# Shaping a nanobody against Ignicoccus riboflavin kinase

The starting design is a 126-residue nanobody with no reliably predicted position on its target, riboflavin kinase from Ignicoccus. All structures and outcomes here are computed, so each verdict rests on a prediction rather than an assay.

Target sequence: MLAALYYVLKGDPYKALKEDLESLKKAKLLTEDLRITEKGMELIQQLISKPISLKGKVVSGDGEGRYYLSLEGYRRQVREKLGFDPFPGTLNVLLDPTSTEKKSTLMFKRPIILKGFTENGKRYGEVLAFPARVSGVEAALVIPLKTHHPPEIIELISPVELRKALKLKDGDEVEVLVY

Starting design: EVQLQASGGGLVQAGGSLRLSCAASGRTFNLYSSAWFRQAPGKEREFVTAINWINGSTSYTDSVKGRFTISRDNAKNTVYLEMNSLKPEDTAVYYCATGKKLFKPNKISESIFDYWGQGTQVTVSS

Backbone model:
Amino acid sequence: MLAALYYVLKGDPYKALKEDLESLKKAKLLTEDLRITEKGMELIQQLISKPISLKGKVVSGDGEGRYYLSLEGYRRQVREKLGFDPFPGTLNVLLDPTSTEKKSTLMFKRPIILKGFTENGKRYGEVLAFPARVSGVEAALVIPLKTHHPPEIIELISPVELRKALKLKDGDEVEVLVY
Amino acid sequence: EVQLQASGGGLVQAGGSLRLSCAASGRTFNLYSSAWFRQAPGKEREFVTAINWINGSTSYTDSVKGRFTISRDNAKNTVYLEMNSLKPEDTAVYYCATGKKLFKPNKISESIFDYWGQGTQVTVSS
């Protein structure tokens, strides 16, 4: 688990499990006094720089993506911060176990933040976004800050309807590259 | 595709203070480090300070330690340089830079930074 390395990078090593810190020392990613080694910095740089490849199967969502992407507060920010006007809907993907574990490395990447806003008298929350590609098609992975989705479920937005553009049905496998 | 706008320079008396700003716009999602460099007339551009966007760790060249402070506002994609106790030797064009790589504390070179601002003049009179 690389979460301990992230906690050390953030200056909070006490949030990491002691056994994980010892494993990082044995791998020569940390010094005995919990400083990140040159080898550790090279690993972090790779985690930041390389796209994360996630694999999974298309699943149906609860349909709420259409509603949230109808809101100008989110749509405006997607245009401004991600550079596209989103199709009103999300593609939901159930990640395989390896990809679910790799998704945790997103903690090293800097998210694009879609700030919360009030629209039509209702408050909407903050959403984290990461540029992505779904089988080569432009997209973004979105994570609402208050999400209760299981960690193996990811949601993707795109300027196009991804199911149609990629001829996807429930159960089809997809690859998602996250930047 | 990333544009940096540096501002806040000017003329100030020795011992005075200035605050520089560097706002990033465009595709800023891959930016993890920022720095200030400066170039005095007839001299090569030199490193002044850098900040890591992930953890806020900083590095300073020796001549500015204790006088200059770099800080960041991630929500605004803006980096600041607070300059205090200014000396005539601080007179230079100050350039902000930002990049996709994290810097190593003792190995900060211009090659780490992918994008550069146009610079802002700081002039310190005696």
């Amino acid at each position: 688990m690389l979460a301990a390395l992230y906690y050390v990078l953030k200056g909070d090593p006490y949030k990491a499990l002691k056994e994980d810190l010892e494993s990082l020392k044995k791998a020569k990613l940390l010094t005995e006094d919990l400083r990140i080694t040159e080898k550790g910095m090279e690993l972090i740089q790779q985690l930041i720089s390389k796209p994360i490849s996630l694999k999974g199967k298309v699943v149906s969502g609860d349909g709420e993506g259409r509603y949230y992407l109808s809101l100008e507060g989110y749509r405006r920010q997607v245009r401004e911060k991600l550079g596209f006007d989103p199709f009103p809907g999300t593609l939901n993907v159930l990640l395989d176990p390896t990809s679910t574990e790799k998704k945790s490395t997103l903690m090293f990447k800097r998210p694009i933040i879609l700030k919360g806003f009030t629209e039509n008298g209702k408050r909407y929350g903050e959403v984290l976004a990461f540029p992505a590609r779904v089988s080569g098609v432009e997209a973004a992975l979105v994570i609402p800050l208050k999400t209760h989705h299981p960690p193996e479920i990811i949601e993707l937005i795109s300027p196009v309807e991804l199911r149609k553009a990629l001829k996807l049905k429930d159960g089809d496998e997809v690859e998602v590259l996250v930047y | 595709e990333v544009q940096l706008q540096a501002s806040g320079g000017g003329l100030v008396q020795a011992g005075g203070s200035l605050r520089l700003s560097c706002a990033a716009s465009g595709r800023t999602f891959n930016l993890y480090s920022s720095a200030w460099f400066r170039q005095a007339p007839g001299k090569e551009r030199e490193f002044v300070t850098a900040i890591n966007w992930i953890n806020g760790s900083t590095s300073y060249t020796d001549s500015v330690k204790g006088r200059f402070t770099i800080s960041r506002d991630n929500a605004k994609n803006t980096v600041y340089l607070e300059m205090n106790s200014l000396k005539p030797e601080d007179t230079a064009v100050y350039y902000c830079a930002t990049g996709k790589k994290l810097f190593k504390p003792n190995k900060i070179s211009e090659s780490i930074f992918d994008y550069w601002g146009q610079g802002t003049q700081v002039t310190v009179s005696s």

Numbering is sequential along each chain and follows no antibody scheme. Residues belong to the binder unless marked as the target's. Each variant is built on, and compared with, the best design so far, called the template.

## 1. Tyr32Leu

Tyr32, in CDR1, has no assignable contacts in the starting design. Tyr32Leu is predicted to weaken the interface and is dropped. This variant cannot be placed reliably either, so contacts offer no explanation.

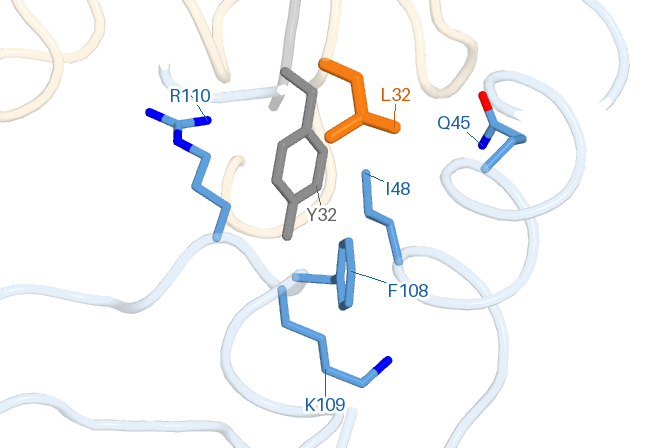
Tyr32Leu with target Ile48, Lys109 and Arg110, showing the old side chain in gray, the new in orange and target residues in blue. In every panel, a dashed line is a polar contact in that particular model; the discussion ignores those that don't recur across predictions.

## 2. Tyr32Pro

Proline replaces the same tyrosine. The mutant is expected to bind less avidly than the template and is set aside. Its placement remains uncertain, though both results suggest that the aromatic side chain is useful.

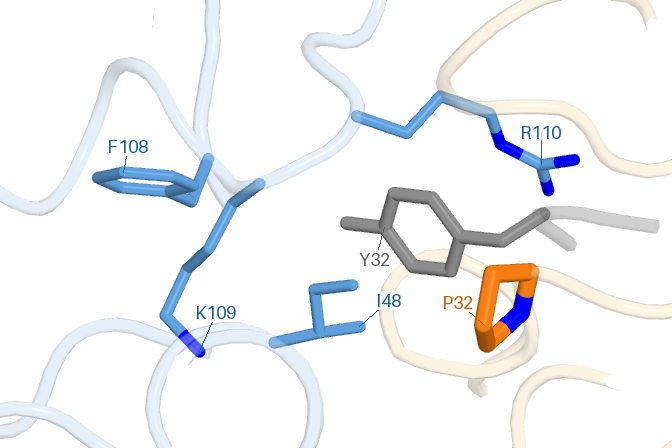
Tyr32Pro with target Ile48, Phe108 and Arg110.

## 3. Tyr32Arg + Lys100Met + Phe103Tyr

Tyr32 changes alongside Lys100 and Phe103 of CDR3, all without defined partners. With these substitutions, the modelled complex appears less stable than the template, which stays. No dependable arrangement emerges, and the individual effects cannot be separated.

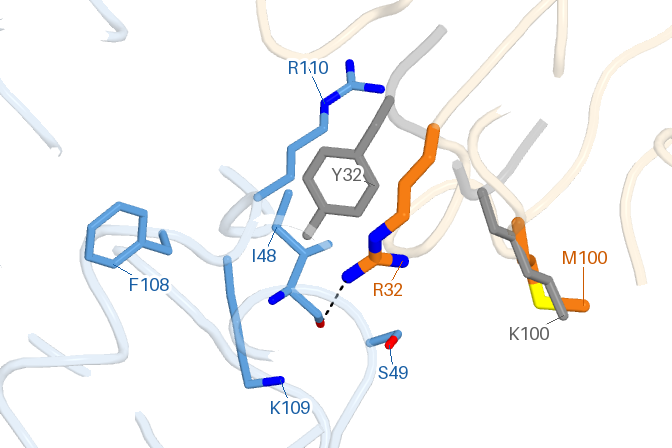
Tyr32Arg and Lys100Met with target Ile48, Ser49 and Arg110.

## 4. Ile54Leu

Ile54, in CDR2 and also without defined partners, becomes its isomer. The binder with Ile54Leu is predicted to outbind the template and replaces it.

The nanobody now takes a definite position. Leu54 rests against target Leu9 and Phe108, and its backbone hydrogen-bonds to target Lys10. Leucine branches farther from the backbone than isoleucine, which may fit this hydrophobic patch better.

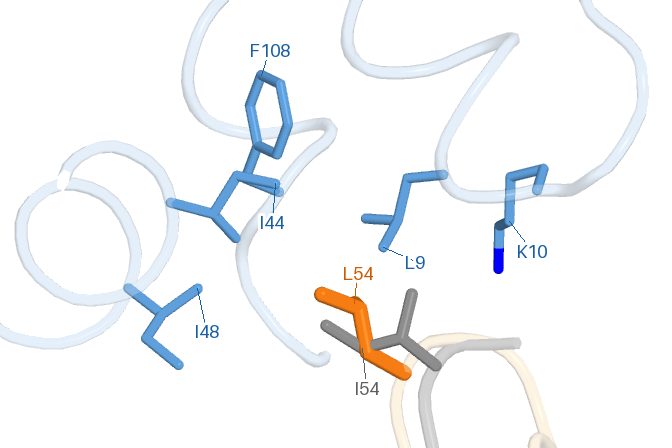
Ile54Leu with target Leu9, Lys10 and Phe108.

## 5. Tyr32Asn + Leu54Val + Asn55Lys

In the new template, Tyr32 lies against target Ile48, Lys109 and Arg110, hydrogen-bonding to that arginine's backbone. Leu54 and Asn55 both touch target Leu9, and Asn55 bonds to its backbone. Modelling says that replacing all three greatly weakens the interface, so the template stands. The defined placement disappears, plausibly because smaller side chains at 32 and 54 cover less nonpolar surface.

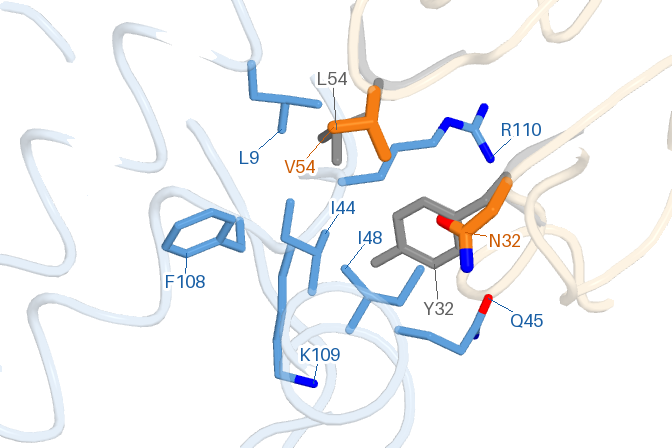
Leu54Val and Tyr32Asn, overlaid on the template's pose, with target Leu9, Ile48, Phe108 and Arg110.

## 6. Lys104Trp

Lys104, in CDR3, forms a salt bridge with target Glu38. The Lys104Trp mutant is expected to bind about as well as the template and is not adopted. Tryptophan lies against target Thr37 and Met41, so added packing may offset the lost charge pair.

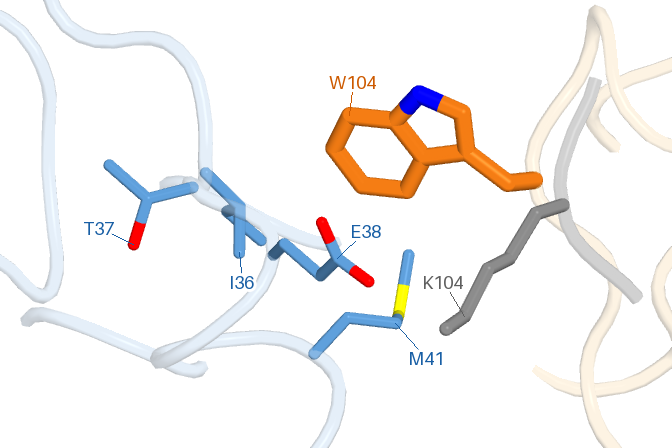
Lys104Trp with target Thr37, Glu38 and Met41.

## 7. Tyr32Asp + Leu54Gly + Lys104Arg

These substitutions replace the tyrosine on target Ile48, the leucine on target Phe108 and the lysine paired with target Glu38. Carrying them, the computed complex appears far less stable than the template, which is retained. Its orientation becomes uncertain. Arginine preserves the positive charge, making lost packing at 32 and 54 the likelier cause.

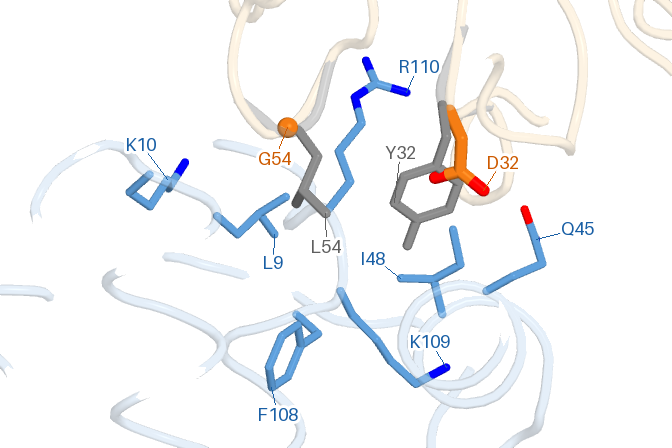
Leu54Gly and Tyr32Asp, overlaid on the template's pose, with target Leu9, Ile48 and Phe108.

## 8. Leu102Arg

Leu102, in CDR3, sits against target Met41 and Ile48, with its backbone bonded to target Gln45. The binder with Leu102Arg is predicted to fall far short of the template and is discarded. It has no settled position, probably because this nonpolar helix face accommodates a charge poorly.

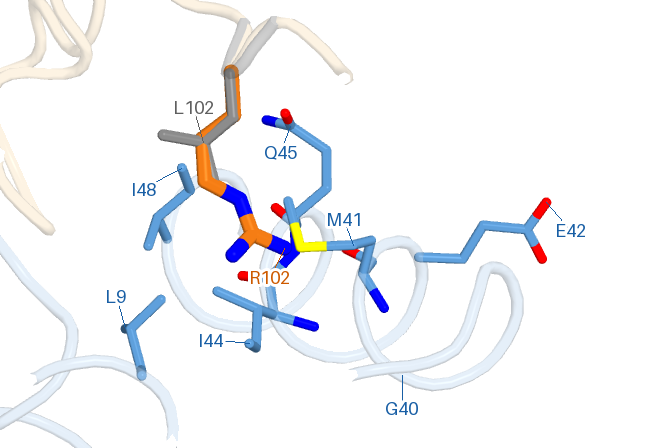
Leu102Arg, overlaid on the template's pose, with target Met41, Gln45 and Ile48.

## 9. Thr28Val + Tyr32Arg + Leu54Ile

Thr28 bonds through its backbone to target Arg110, which Tyr32 also touches, while Leu54 meets target Leu9 and Phe108. The combination is predicted to weaken the interface sharply and is dropped. Placement is again unreliable. Restoring isoleucine may be enough to explain this, although Arg32 could also repel target Lys109 and Arg110.

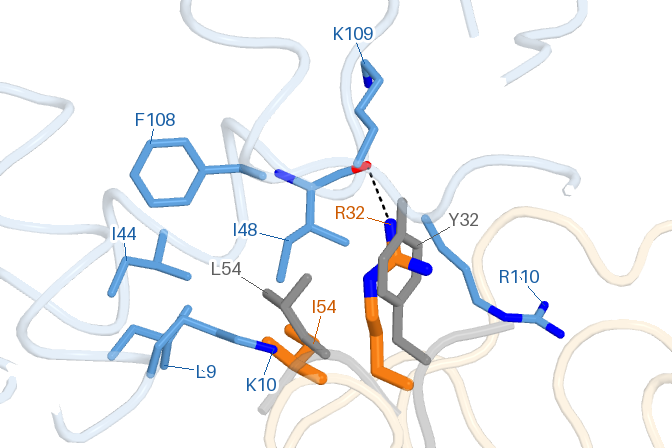
Tyr32Arg and Leu54Ile with target Leu9, Phe108, Lys109 and Arg110.

## 10. Phe29Tyr + Leu31Met + Lys104Leu

In CDR1, Phe29 contacts target Ile112 and Pro131, and the Leu31 backbone bonds to target Arg110. Lys104 pairs with target Glu38. The triple mutant is expected to bind more avidly and becomes the template.

Tyr29 and Met31 keep their predecessors' contacts, Leu104 meets target Glu38 and Met41, and the Lys100 backbone gains a hydrogen bond to target Gln45. CDR3 may sit better along the helix, but no single substitution can be credited.

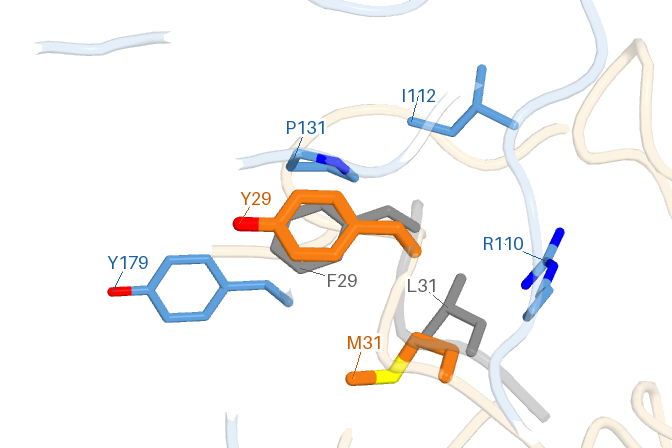
Phe29Tyr and Leu31Met with target Arg110, Ile112 and Pro131.

## 11. Asn52Met

Asn52, in CDR2, makes no persistent contact with the target. Carrying Asn52Met, the modelled complex appears more stable than the template, and the substitution is carried forward. Methionine finds no lasting partner either, so contacts do not explain the gain; an effect on loop shape is possible.

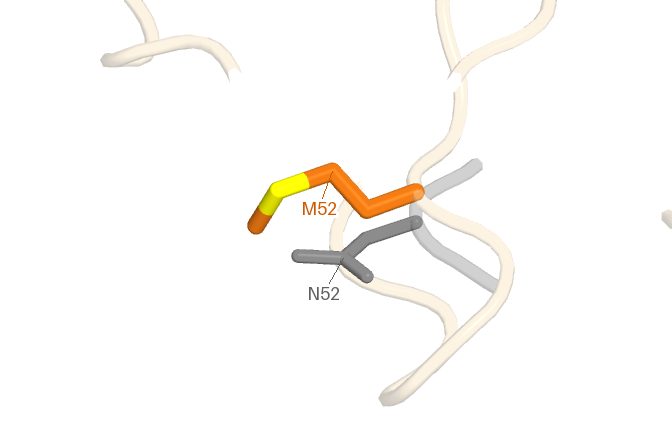
Asn52Met, with no target residue near enough to draw.

## 12. Leu102Thr

Leu102 now lies against target Met41, Ile44, Gln45 and Ile48. The binder with Leu102Thr is predicted to underperform the template and is not kept.

Threonine retains target Met41 and adds a hydrogen bond to target Gln45, but loses both isoleucines. Lys101 now touches that glutamine, while Lys100 loses its bond to it. The new polar contact apparently cannot replace leucine's hydrophobic reach.

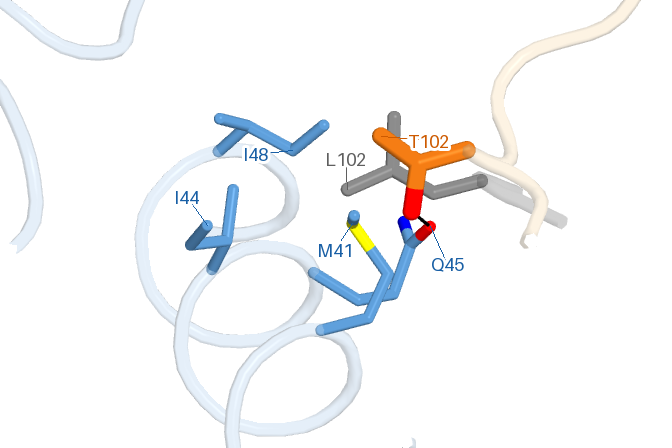
Leu102Thr with target Met41, Ile44, Gln45 and Ile48.

## 13. Leu102Ser

Serine replaces the same helix-facing leucine. Modelling says Leu102Ser greatly weakens the interface, so leucine stays.

Serine hydrogen-bonds to target Gln45 but provides no packing. Phe103 now meets target Met41, while Leu104 loses its contacts and Lys107 its salt bridge to target Glu38. With the threonine and arginine results, this suggests that CDR3 depends on nonpolar bulk here.

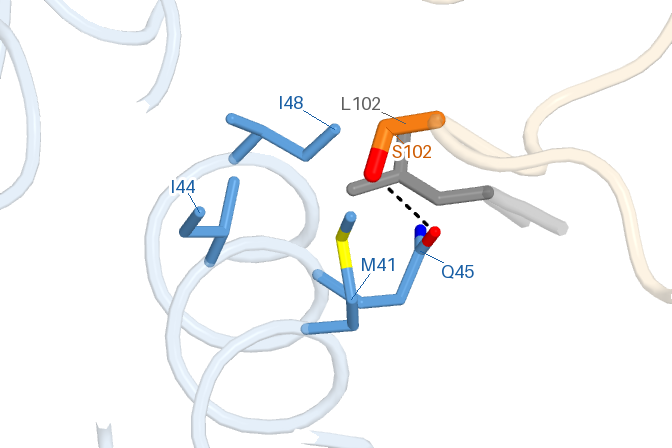
Leu102Ser with target Met41, Ile44, Gln45 and Ile48.

## 14. Lys100Asn

Lys100 engages target Gln45 through its backbone. The Lys100Asn mutant is expected to bind much as the template does and is not adopted. Asparagine keeps the bond, which probably depends little on the side chain.

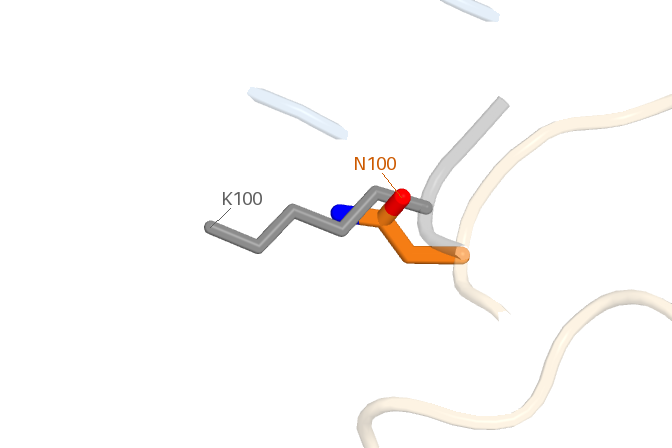
Lys100Asn, with no target residue near enough to draw.

## 15. Leu104Phe

Leu104 touches target Glu38 and Met41. With Leu104Phe, the computed complex appears about as stable as the template, which is retained. Phenylalanine trades target Met41 for target Thr37, and Lys107 gains packing against target Glu38. This position seems to accept several large side chains.

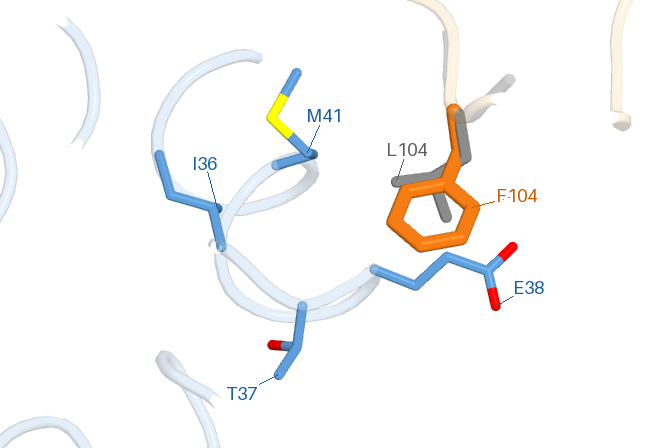
Leu104Phe with target Thr37, Glu38 and Met41.

## 16. Tyr29Phe + Tyr32Leu + Pro105Ser

Tyr29 contacts target Ile112 and Pro131, Tyr32 spans target Ile48, Lys109 and Arg110, and Pro105 has no lasting partner. This binder is predicted to underperform the template and is dropped.

Phe29 preserves its contacts, but Leu32 reaches only target Ile48, which Leu102 no longer touches. Position 32 is the likeliest cause, since Tyr32Leu alone is unfavorable in the starting design.

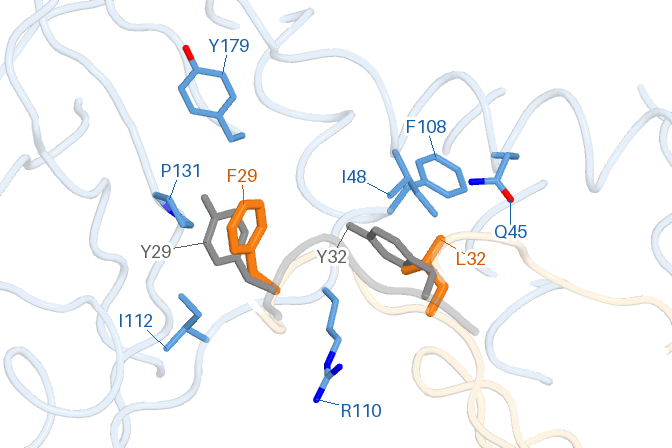
Tyr29Phe and Tyr32Leu with target Ile48, Arg110, Ile112 and Pro131.

## 17. Tyr32Ala

Alanine replaces the tyrosine linking target Ile48 with the target loop at Lys109 and Arg110. Tyr32Ala is predicted to weaken the interface and is not kept. Ala32 touches only the isoleucine, and although Tyr29 gains target Tyr179, this apparently cannot offset the lost ring packing and hydrogen bond.

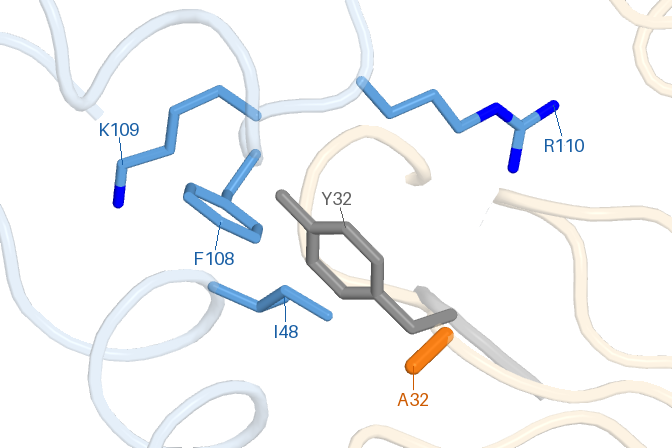
Tyr32Ala with target Ile48, Lys109 and Arg110.

## The resulting design and the target's preferences

The best design is variant 11, carrying Phe29Tyr + Leu31Met + Asn52Met + Ile54Leu + Lys104Leu. It is predicted to bind far better than the starting design, with moderate confidence in its interface.

Final design: EVQLQASGGGLVQAGGSLRLSCAASGRTYNMYSSAWFRQAPGKEREFVTAIMWLNGSTSYTDSVKGRFTISRDNAKNTVYLEMNSLKPEDTAVYYCATGKKLFLPNKISESIFDYWGQGTQVTVSS

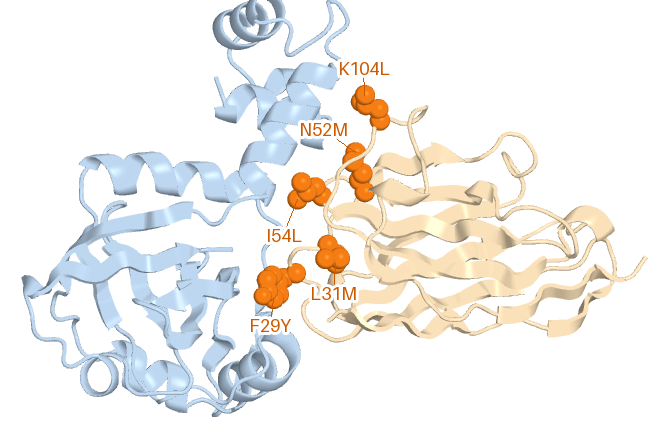
The final complex, with the target pale blue, the binder pale orange and side chains that differ from the start as orange spheres.

The predictions favor leucine at 102 against the target's helical face of Met41, Ile44 and Ile48, and tyrosine at 32, whose ring and hydroxyl suit both packing and bonding to the backbone of target Arg110. They prefer leucine to isoleucine at 54, although only its backbone bond to target Lys10 persists in the final model, and methionine to asparagine at 52, for reasons the contacts leave open.

Around these positions, an aromatic ring at 29 covers target Ile112 and Pro131, Asn55 engages target Leu9, and Lys107 pairs with target Glu38. Target Arg110 is a polar hub, lying against Trp53 and hydrogen-bonding to the backbones of Thr28 and Met31 and to framework Asn74 and Asn77. Position 104 tolerates varied large side chains, and 100 accepts lysine or asparagine. The predictions argue against charged or small polar residues at 102, against replacing Tyr32, and against changing 32 and 54 together.